# Shaping a minibinder against FlgB

A single tyrosine stands at one edge of this site, beside a mostly helical surface rich in leucine, valine and alanine. It belongs to FlgB from Actinomycetota, a rod protein of the flagellar basal body. Nothing here is tested at the bench: all structures and binding effects are model predictions.

Target sequence: MSGVNLGDGVFDVTSYAMTGLTRRAELRANNIANAETPNFRAKTVDFESILSQRLRSGEVADLGMGPAGIETLRDNYVDVNGNSVDLEVETTEMIQDNLMFQAVINGFNYKADVLRSAIGGR

Starting minibinder, 94 residues: DDDDDEDDIRFILALLQAAKLFAKRLRADHDDDDGESTSKEPYEIRSDDDLPIVFIFEPDGVTIIDLDDDDDGEEFSVEFDTEGVRQQIKQKLQ

This is the structural model for those sequences.
């Protein structure tokens, strides 16, 4: 329930980003588990493009209303078994997503401390 | 004040981009000798003209500077635990 907009935009954006990263991690685990499954097509989530679009349009309020990002098929080569999982890509992006998660949490905590000080400081 | 939501989106996008670029530099340092990720260099700003942010990359972190903001040059630094991340990924893949 996101009924409060008083200075909580960073919370909504952070929640959106963390939800997107979590969903992408779930899809990644599924990709890895199916690296040898015939006809399996690897999937991912692109939530960053939505954030960029909202920044350009100035529409922030909609971020908390749906699933984070758009699930898409990865643009990988499909092997002879119809499988498109590329474990090297999955491993590389796992590192990237973990670092993204660390950055978002640290940034949120910083902004939350600033907001808490402003409210508590009166 | 009315622009606080846009600043929040810009902040989070900058963090995501910083982490992505840091991870990419880790890969480049692994793949070849052109590992200049430790040098202070302005990196290209990919967003529209409304995202003037500079990243300064260090071996274990990144400093984010928002040039659009004020004279104070608001700086925020993130330190990454890259060894811990690699160990967690290795454990999950095993």
């Amino acid at each position: 329930m996101s009924g409060v907009n008083l200075g909580d935009g960073v919370f909504d954006v952070t929640s959106y980003a963390m939800t997107g990263l979590t969903r992408r991690a779930e899809l990644r685990a599924n990709n890895i588990a199916n690296a040898e499954t015939p006809n399996f097509r690897a999937k991912t989530v692109d939530f960053e493009s939505i954030l960029s679009q909202r920044l350009r349009s100035g529409e922030v309020a909609d971020l908390g209303m749906g699933p984070a990002g758009i699930e898409t098929l990865r643009d990988n080569y499909v092997d002879v078994n119809g499988n498109s999982v590329d474990l090297e890509v999955e491993t590389t992006e796992m590192i990237q997503d973990n670092l993204m998660f660390q950055a978002v949490i640290n940034g949120f905590n910083y902004k939350a401390d600033v907001l808490r000080s402003a409210i508590g400081g009166r | 004040d009315d622009d606080d939501d846009e600043d929040d989106i810009r902040f989070i996008l900058a963090l995501l981009q910083a982490a992505k670029l840091f991870a990419k530099r880790l890969r480049a340092d692994h793949d070849d000798d052109d590992g200049e990720s430790t040098s202070k260099e302005p990196y290209e700003i990919r967003s529209d003209d409304d995202l003037p942010i500079v990243f300064i990359f260090e071996p274990d972190g990144v400093t984010i500077i928002d040039l659009d903001d004020d004279d104070d040059g608001e700086e925020f630094s993130v330190e990454f635990d890259t060894e811990g991340v690699r160990q967690q990924i290795k454990q999950k893949l095993q």

The binder meets FlgB with its long first helix, its fourth strand, the loop that follows and a second helix. Substitutions are always in the binder, and each mutant is built on and compared with the working design, the best one so far.

## The first helix and its neighbours

What happens with D5->L and V78->L? The aspartate begins the first helix against target V60, and the valine, on the fourth strand, rests on target A103. The pair is predicted to be neutral, so the starting design stays. L5 also reaches target G9 and L78 keeps the same partner, but the added bulk brings no evident gain.

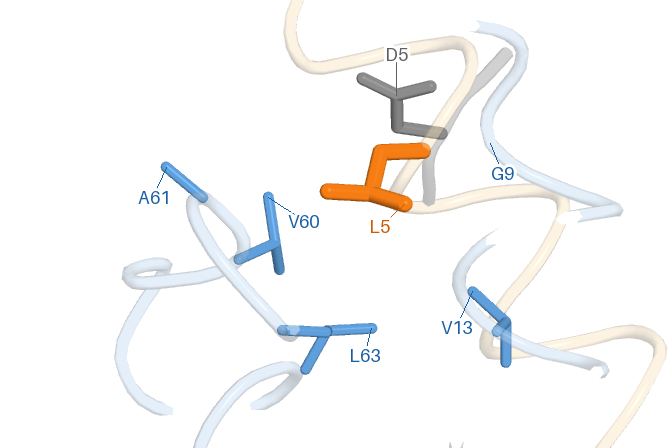
D5->L near target G9 and V60, with the old side chain gray, the new one orange and target residues blue. The close-ups each come from a single predicted structure, whose polar contacts are dashed; a bond that most other predictions lack is treated as absent in the text.

How do I9->A, F22->L and A23->N fare? In the first helix, I9 nestles among target V13, L51, R54, L55 and V60, while F22 touches target L99 and A23 target Q96. The predicted effect is negative. A9 retains only V60, and although L22 and N23 both meet L99, the fourth strand loses contact with target A103 and G107. Stripping back a well-enclosed hydrophobic side chain may contribute, but it is not tested alone.

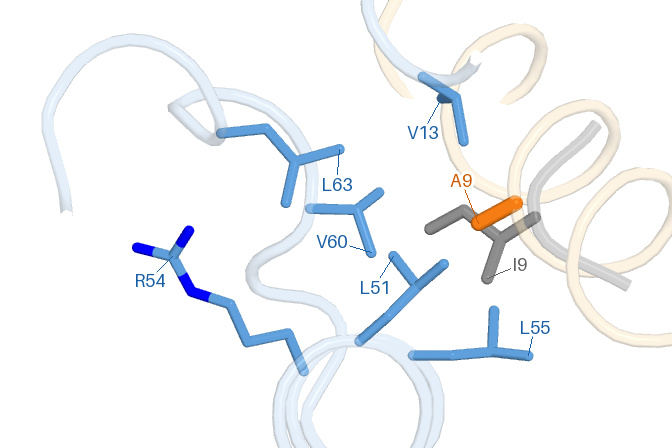
I9->A among target V13, L51, L55 and V60.

What about I9->V, with T38->E and K90->R? The same isoleucine changes, along with loop and second-helix residues that have no lasting hold on FlgB. The modelled interface is about as good as before, and the mutant is set aside. V9 still reaches target V13, L51 and L55, suggesting that a smaller branched side chain suffices. E38 and R90 remain out of contact.

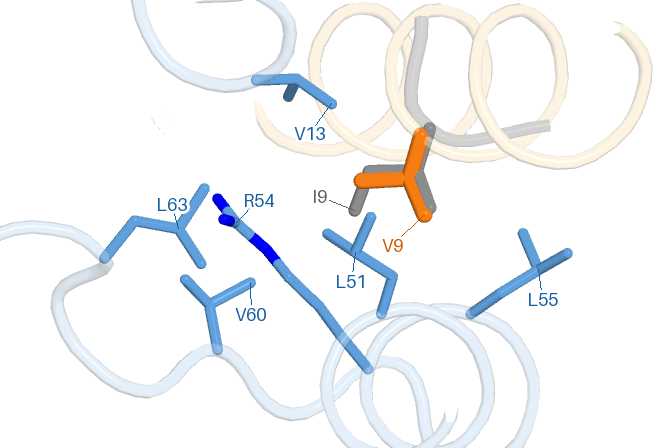
I9->V beside target V13, L51 and L55.

What follows from I12->Q, L15->Y and A23->I? These first-helix residues lie against target V13, A103 and Q96, respectively. The combination is predicted to be strongly deleterious. The model cannot place the binder reliably, leaving no new contacts to read. A polar amide and a large ring may suit this close, nonpolar packing poorly, though any of the three could be responsible.

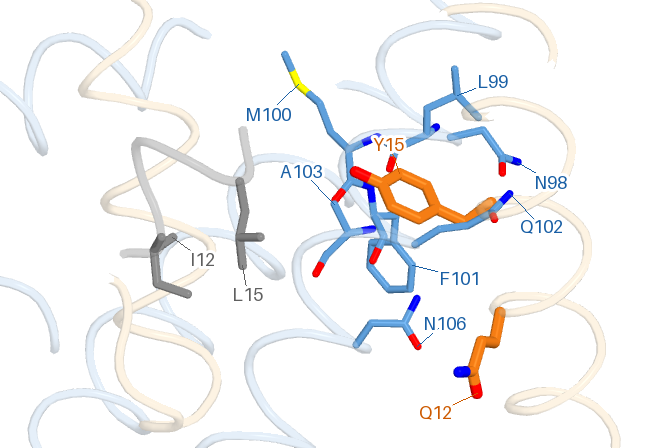
The I12->Q and L15->Y mutant laid onto the earlier pose, near target L99, M100, A103 and N106.

What do D5->L, A23->F and D33->G do together? D5 touches target V60, A23 touches only target Q96, and D33 sits in a loop without a steady partner. The modelled interface improves, and this becomes the working design. L5 adds target G9, G33 stays out of contact, and F23 spreads across target T92, I95, Q96 and L99. A ring can cover helix surface that alanine leaves bare, which is a plausible explanation, although no mutant isolates it.

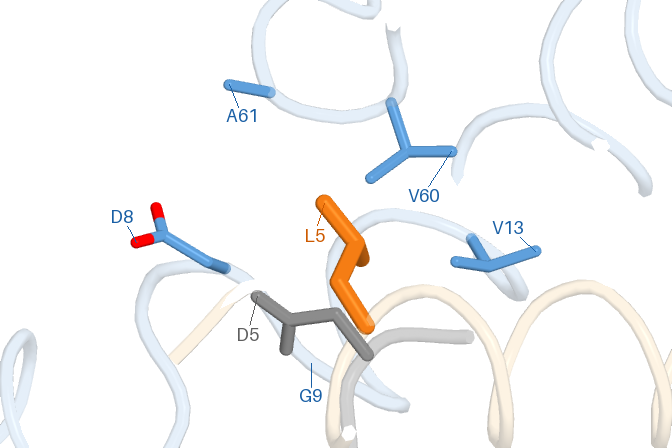
D5->L beside target G9 and V60.

## Along the helices and the strand

How does the complex respond to L15->R and L93->K? L15 lies over target A103 and G107, and L93, in the second helix, covers target T91, T92 and I95. The predicted effect is strongly negative. R15 keeps its neighbours and hydrogen-bonds to target N106, but K93 lets go, the binder shifts, and its F76 loses target N106 and G107. A new hydrogen bond probably cannot repay the cost of putting charges where leucines were packed.

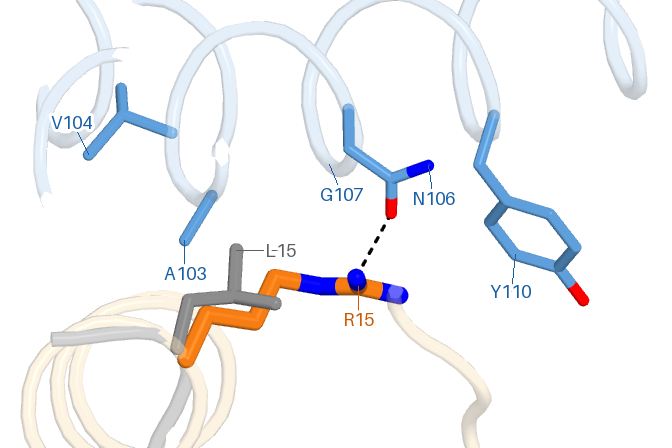
L15->R near target A103, N106 and G107.

What comes of E6->Q, D50->A and E74->R? E6 leans on target L55 and V60; in the loops, D50 grazes target R56 and E74 hydrogen-bonds to target Y110. The set is predicted to be neutral and is not kept. Q6 retains L55, A50 brushes that same leucine, and R74 has no stable partner. The hydrogen bond to the tyrosine appears dispensable.

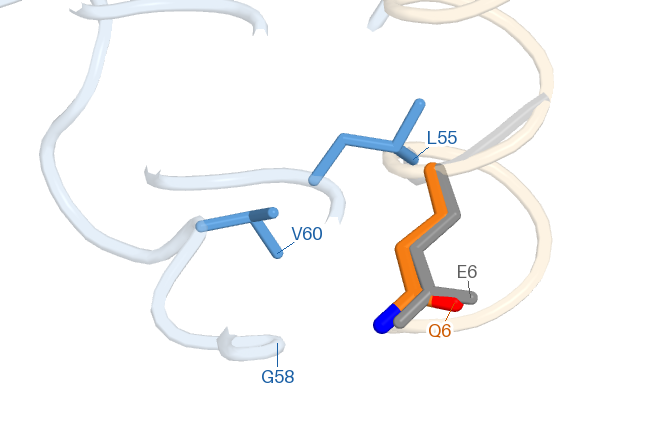
E6->Q beside target L55, G58 and V60.

Where do V78->L and K92->A lead? The strand's valine sits on target A103, and the second helix's lysine on target M94. The predicted effect is positive, and both join the working design. L78 stays on A103, A92 meets target T91, and the binder's L93 trades target I95 for E88. A shorter side chain may let the second helix settle differently, but the contacts do not clearly explain the gain or assign it to either substitution.

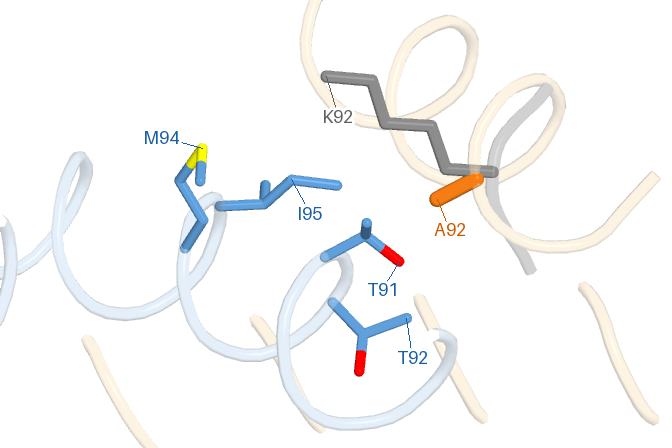
K92->A near target T91, T92, M94 and I95.

## The hydrophobic face and its rim

What is the effect of L5->A and I12->V? L5 contacts target G9 and V60, and I12 contacts target V13. The modelled interface neither improves nor deteriorates, so the working design stands. A5 keeps only V60, while V12 preserves the contact with V13. Both positions seem to accept a smaller nonpolar side chain.

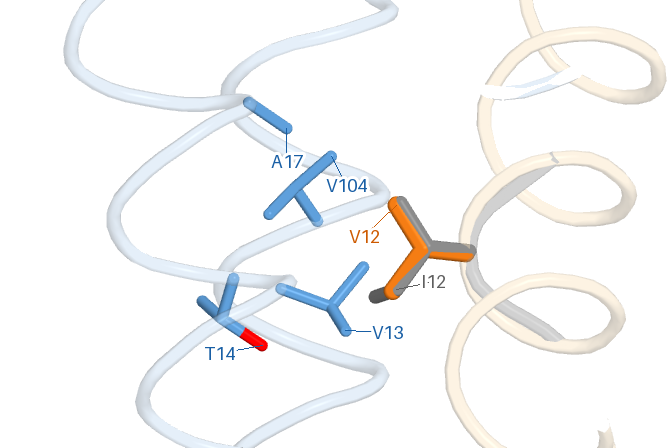
I12->V near target V13, A17 and V104.

And I12->T with L16->W? I12 rests on target V13, and a helical turn later L16 fits among target F47, M100 and V104. The modelled interface deteriorates sharply, with no trustworthy placement of the binder. Tryptophan may be too large for the leucine's space, and threonine, though shaped like the tolerated valine, brings a hydroxyl to a greasy surface. The two possibilities cannot be separated.

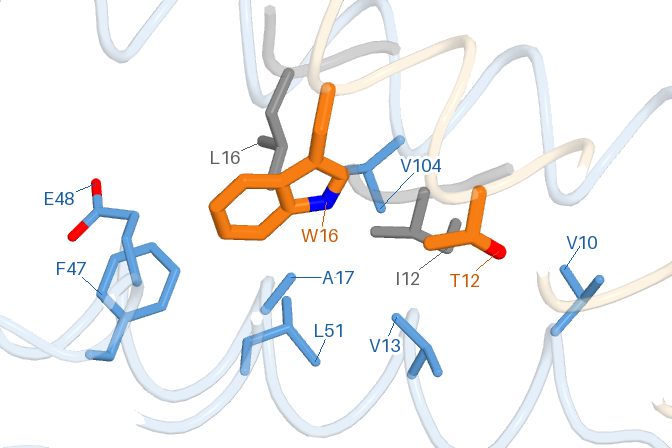
I12->T and L16->W, with target V13, F47, L51 and V104.

How do R10->F, Q88->M and I89->L compare? R10 lies along target L55; in the second helix, Q88 contacts target I95 and I89 just brushes it. The predicted effect is negligible, and none is retained. M88 and L89 both sit against I95, while F10 only skims L55. Extra hydrophobicity at these seemingly peripheral positions offers no net benefit.

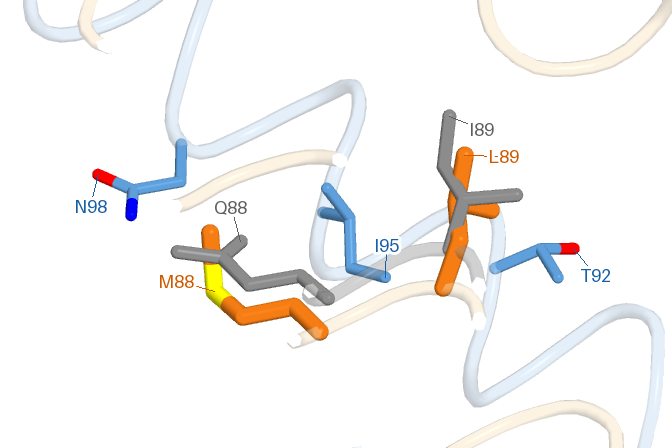
Q88->M and I89->L near target T92, I95 and N98.

What do R10->K, L13->A and E79->K bring? R10 touches target L55, L13 touches target L51 and S52, and E79, on the strand, grazes target N106. Together they are predicted to be neutral and are left behind. The lysines keep the same partners, but A13 no longer reaches FlgB, so the leucine's contacts look optional.

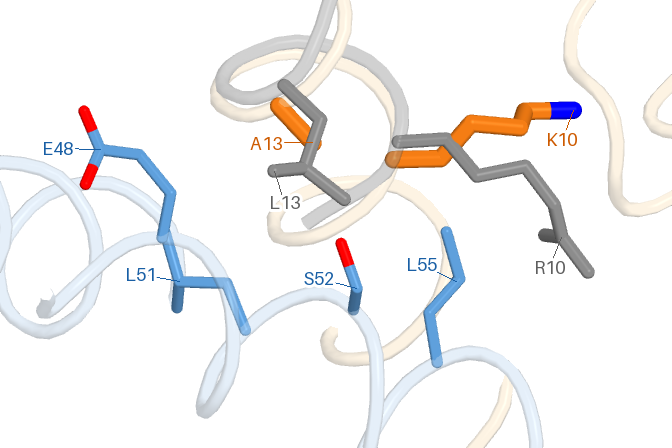
L13->A and R10->K beside target L51, S52 and L55.

## Aromatic side chains and their surroundings

What happens on making R27->T and F76->Q? R27, late in the first helix, forms a salt bridge with target E88, and the strand's F76 lies across target N106, G107 and Y110. This mutant is predicted to be highly deleterious. T27 loses the bridge and Q76 keeps only Y110. Glycine leaves a flat patch that a ring covers well, so either that cover or the charge pair, or both, may matter.

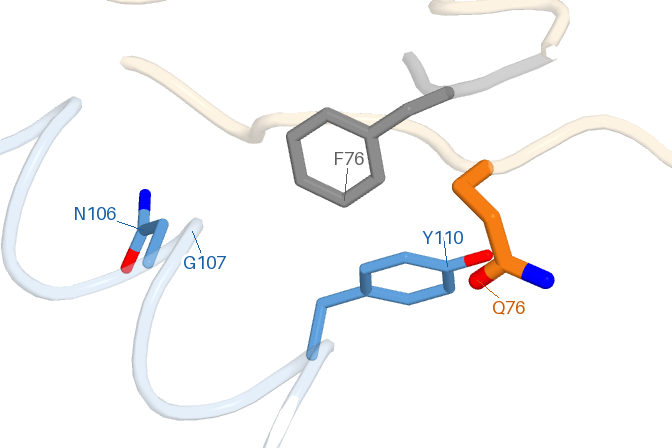
F76->Q beside target N106, G107 and Y110.

How about F11->W and F80->R? F11 sits on target G107 and K111, and F80, in the loop after the strand, on target L99. The modelled interface deteriorates greatly. W11 additionally reaches target V10 and V13, but R80 disengages, and the binder's I9, L15 and L16 lose target V13, G107 and V104, respectively. The larger ring may disturb its neighbours, while arginine is probably a poor partner for leucine.

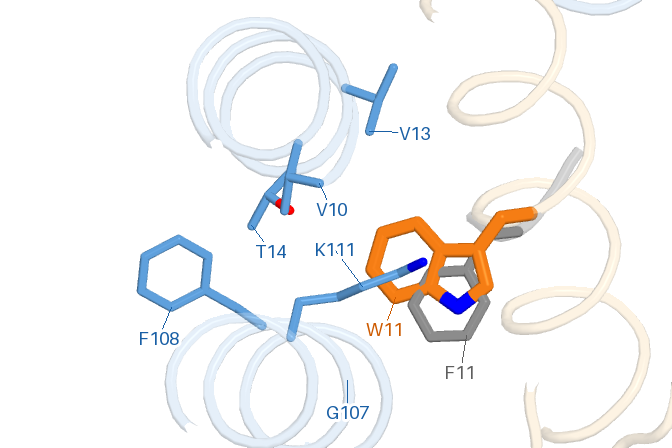
F11->W among target V10, V13, G107 and K111.

What results from L5->D, F23->Y and D49->P? L5 meets target G9 and V60, F23 spans target T92, I95, Q96 and L99, and the loop's D49 has no regular partner. The predicted effect is about nil, and the working design is unchanged. Y23 holds the same patch, D5 only brushes G9, and P49 makes no lasting contact. Either ring appears to serve at position 23, and position 5 seems permissive.

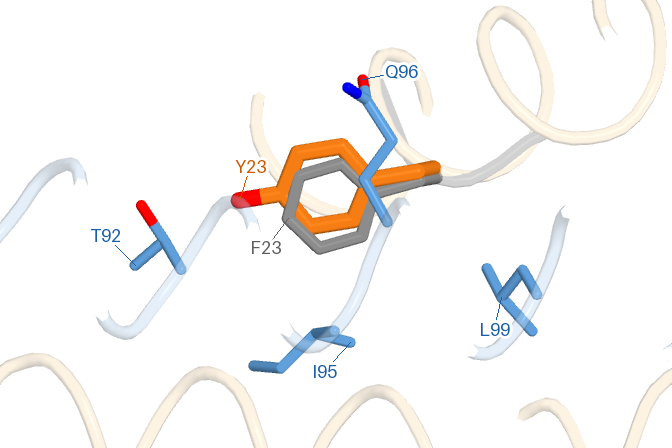
F23->Y against target T92, I95, Q96 and L99.

What of A19->Y, K20->S and F23->S? A19 fits against target L99 and M100, K20 runs along target Q96 and M100, and F23 covers the adjoining patch from target T92 to L99. The predicted effect is severely negative, and no dependable binding arrangement emerges. Tyrosine may crowd the alanine's spot while the serines give up packing, but their shares are unknown.

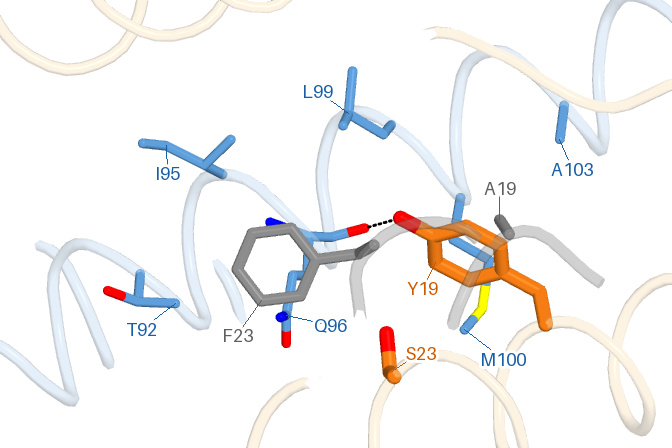
A19->Y and F23->S, with target I95, Q96, L99 and M100.

How do L13->K, F22->G and R27->A play out? L13 contacts target L51 and S52, F22 grazes target L99, and R27 pairs with target E88. They are predicted to be strongly deleterious. K13 keeps L51 and hydrogen-bonds to S52, but G22 and A27 have no steady contacts. Possible causes are the lost salt bridge, a charge beside L51, and a glycine that loosens the helix.

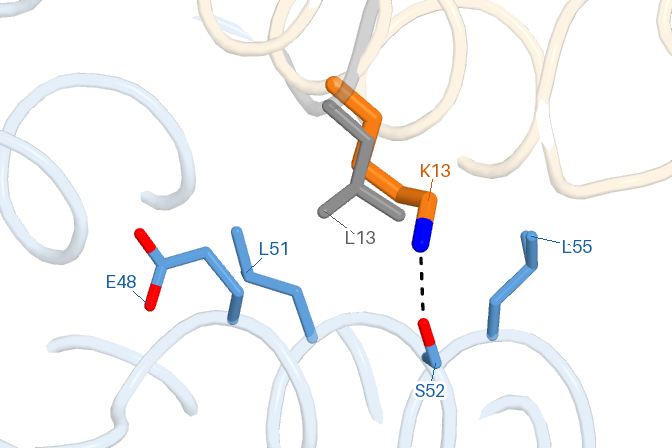
L13->K near target L51, S52 and L55.

## What FlgB asks of a binder

The best design carries D5->L, A23->F, D33->G, V78->L and K92->A. Its modelled interface improves on the starting one and is predicted with confidence.

Final sequence: DDDDLEDDIRFILALLQAAKLFFKRLRADHDDGDGESTSKEPYEIRSDDDLPIVFIFEPDGVTIIDLDDDDDGEEFSLEFDTEGVRQQIKQALQ

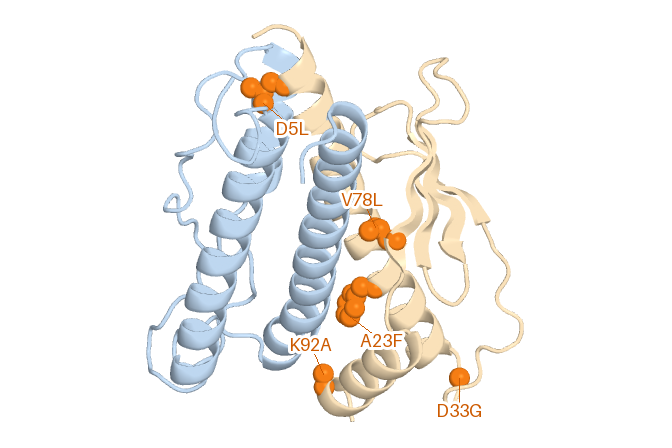
The final complex, with the target pale blue, the binder pale orange and the side chains that differ from the start as orange spheres.

The predictions favor a helix with a well-fitted hydrophobic face, though the evidence all comes from combined substitutions. On the binder, that means isoleucine or valine at 9 and 12 near target V13, leucine at 15 over target A103 and G107, and leucine at 16 against target F47, M100 and V104. Alanine at 19 faces target L99 and M100, and phenylalanine or tyrosine at 23 covers target T92, I95, Q96 and L99.

Around this face, they favor keeping the binder's F11 and F76 over target G107, F80 on target L99, and L93 on target T92, along with L78 and A92 as a pair. Both mutants that break the bridge from the binder's R27 to target E88 fare much worse, although each has other changes. Binder positions 5, 6 and 10 are more forgiving.

The modelled outcomes argue against polar or charged replacements at the binder's 12, 15, 76, 80 and 93, bulkier rings at 11, 15, 16 and 19, and glycine within the first helix. An extra contact or hydrogen bond is not predicted to make up for disturbed packing.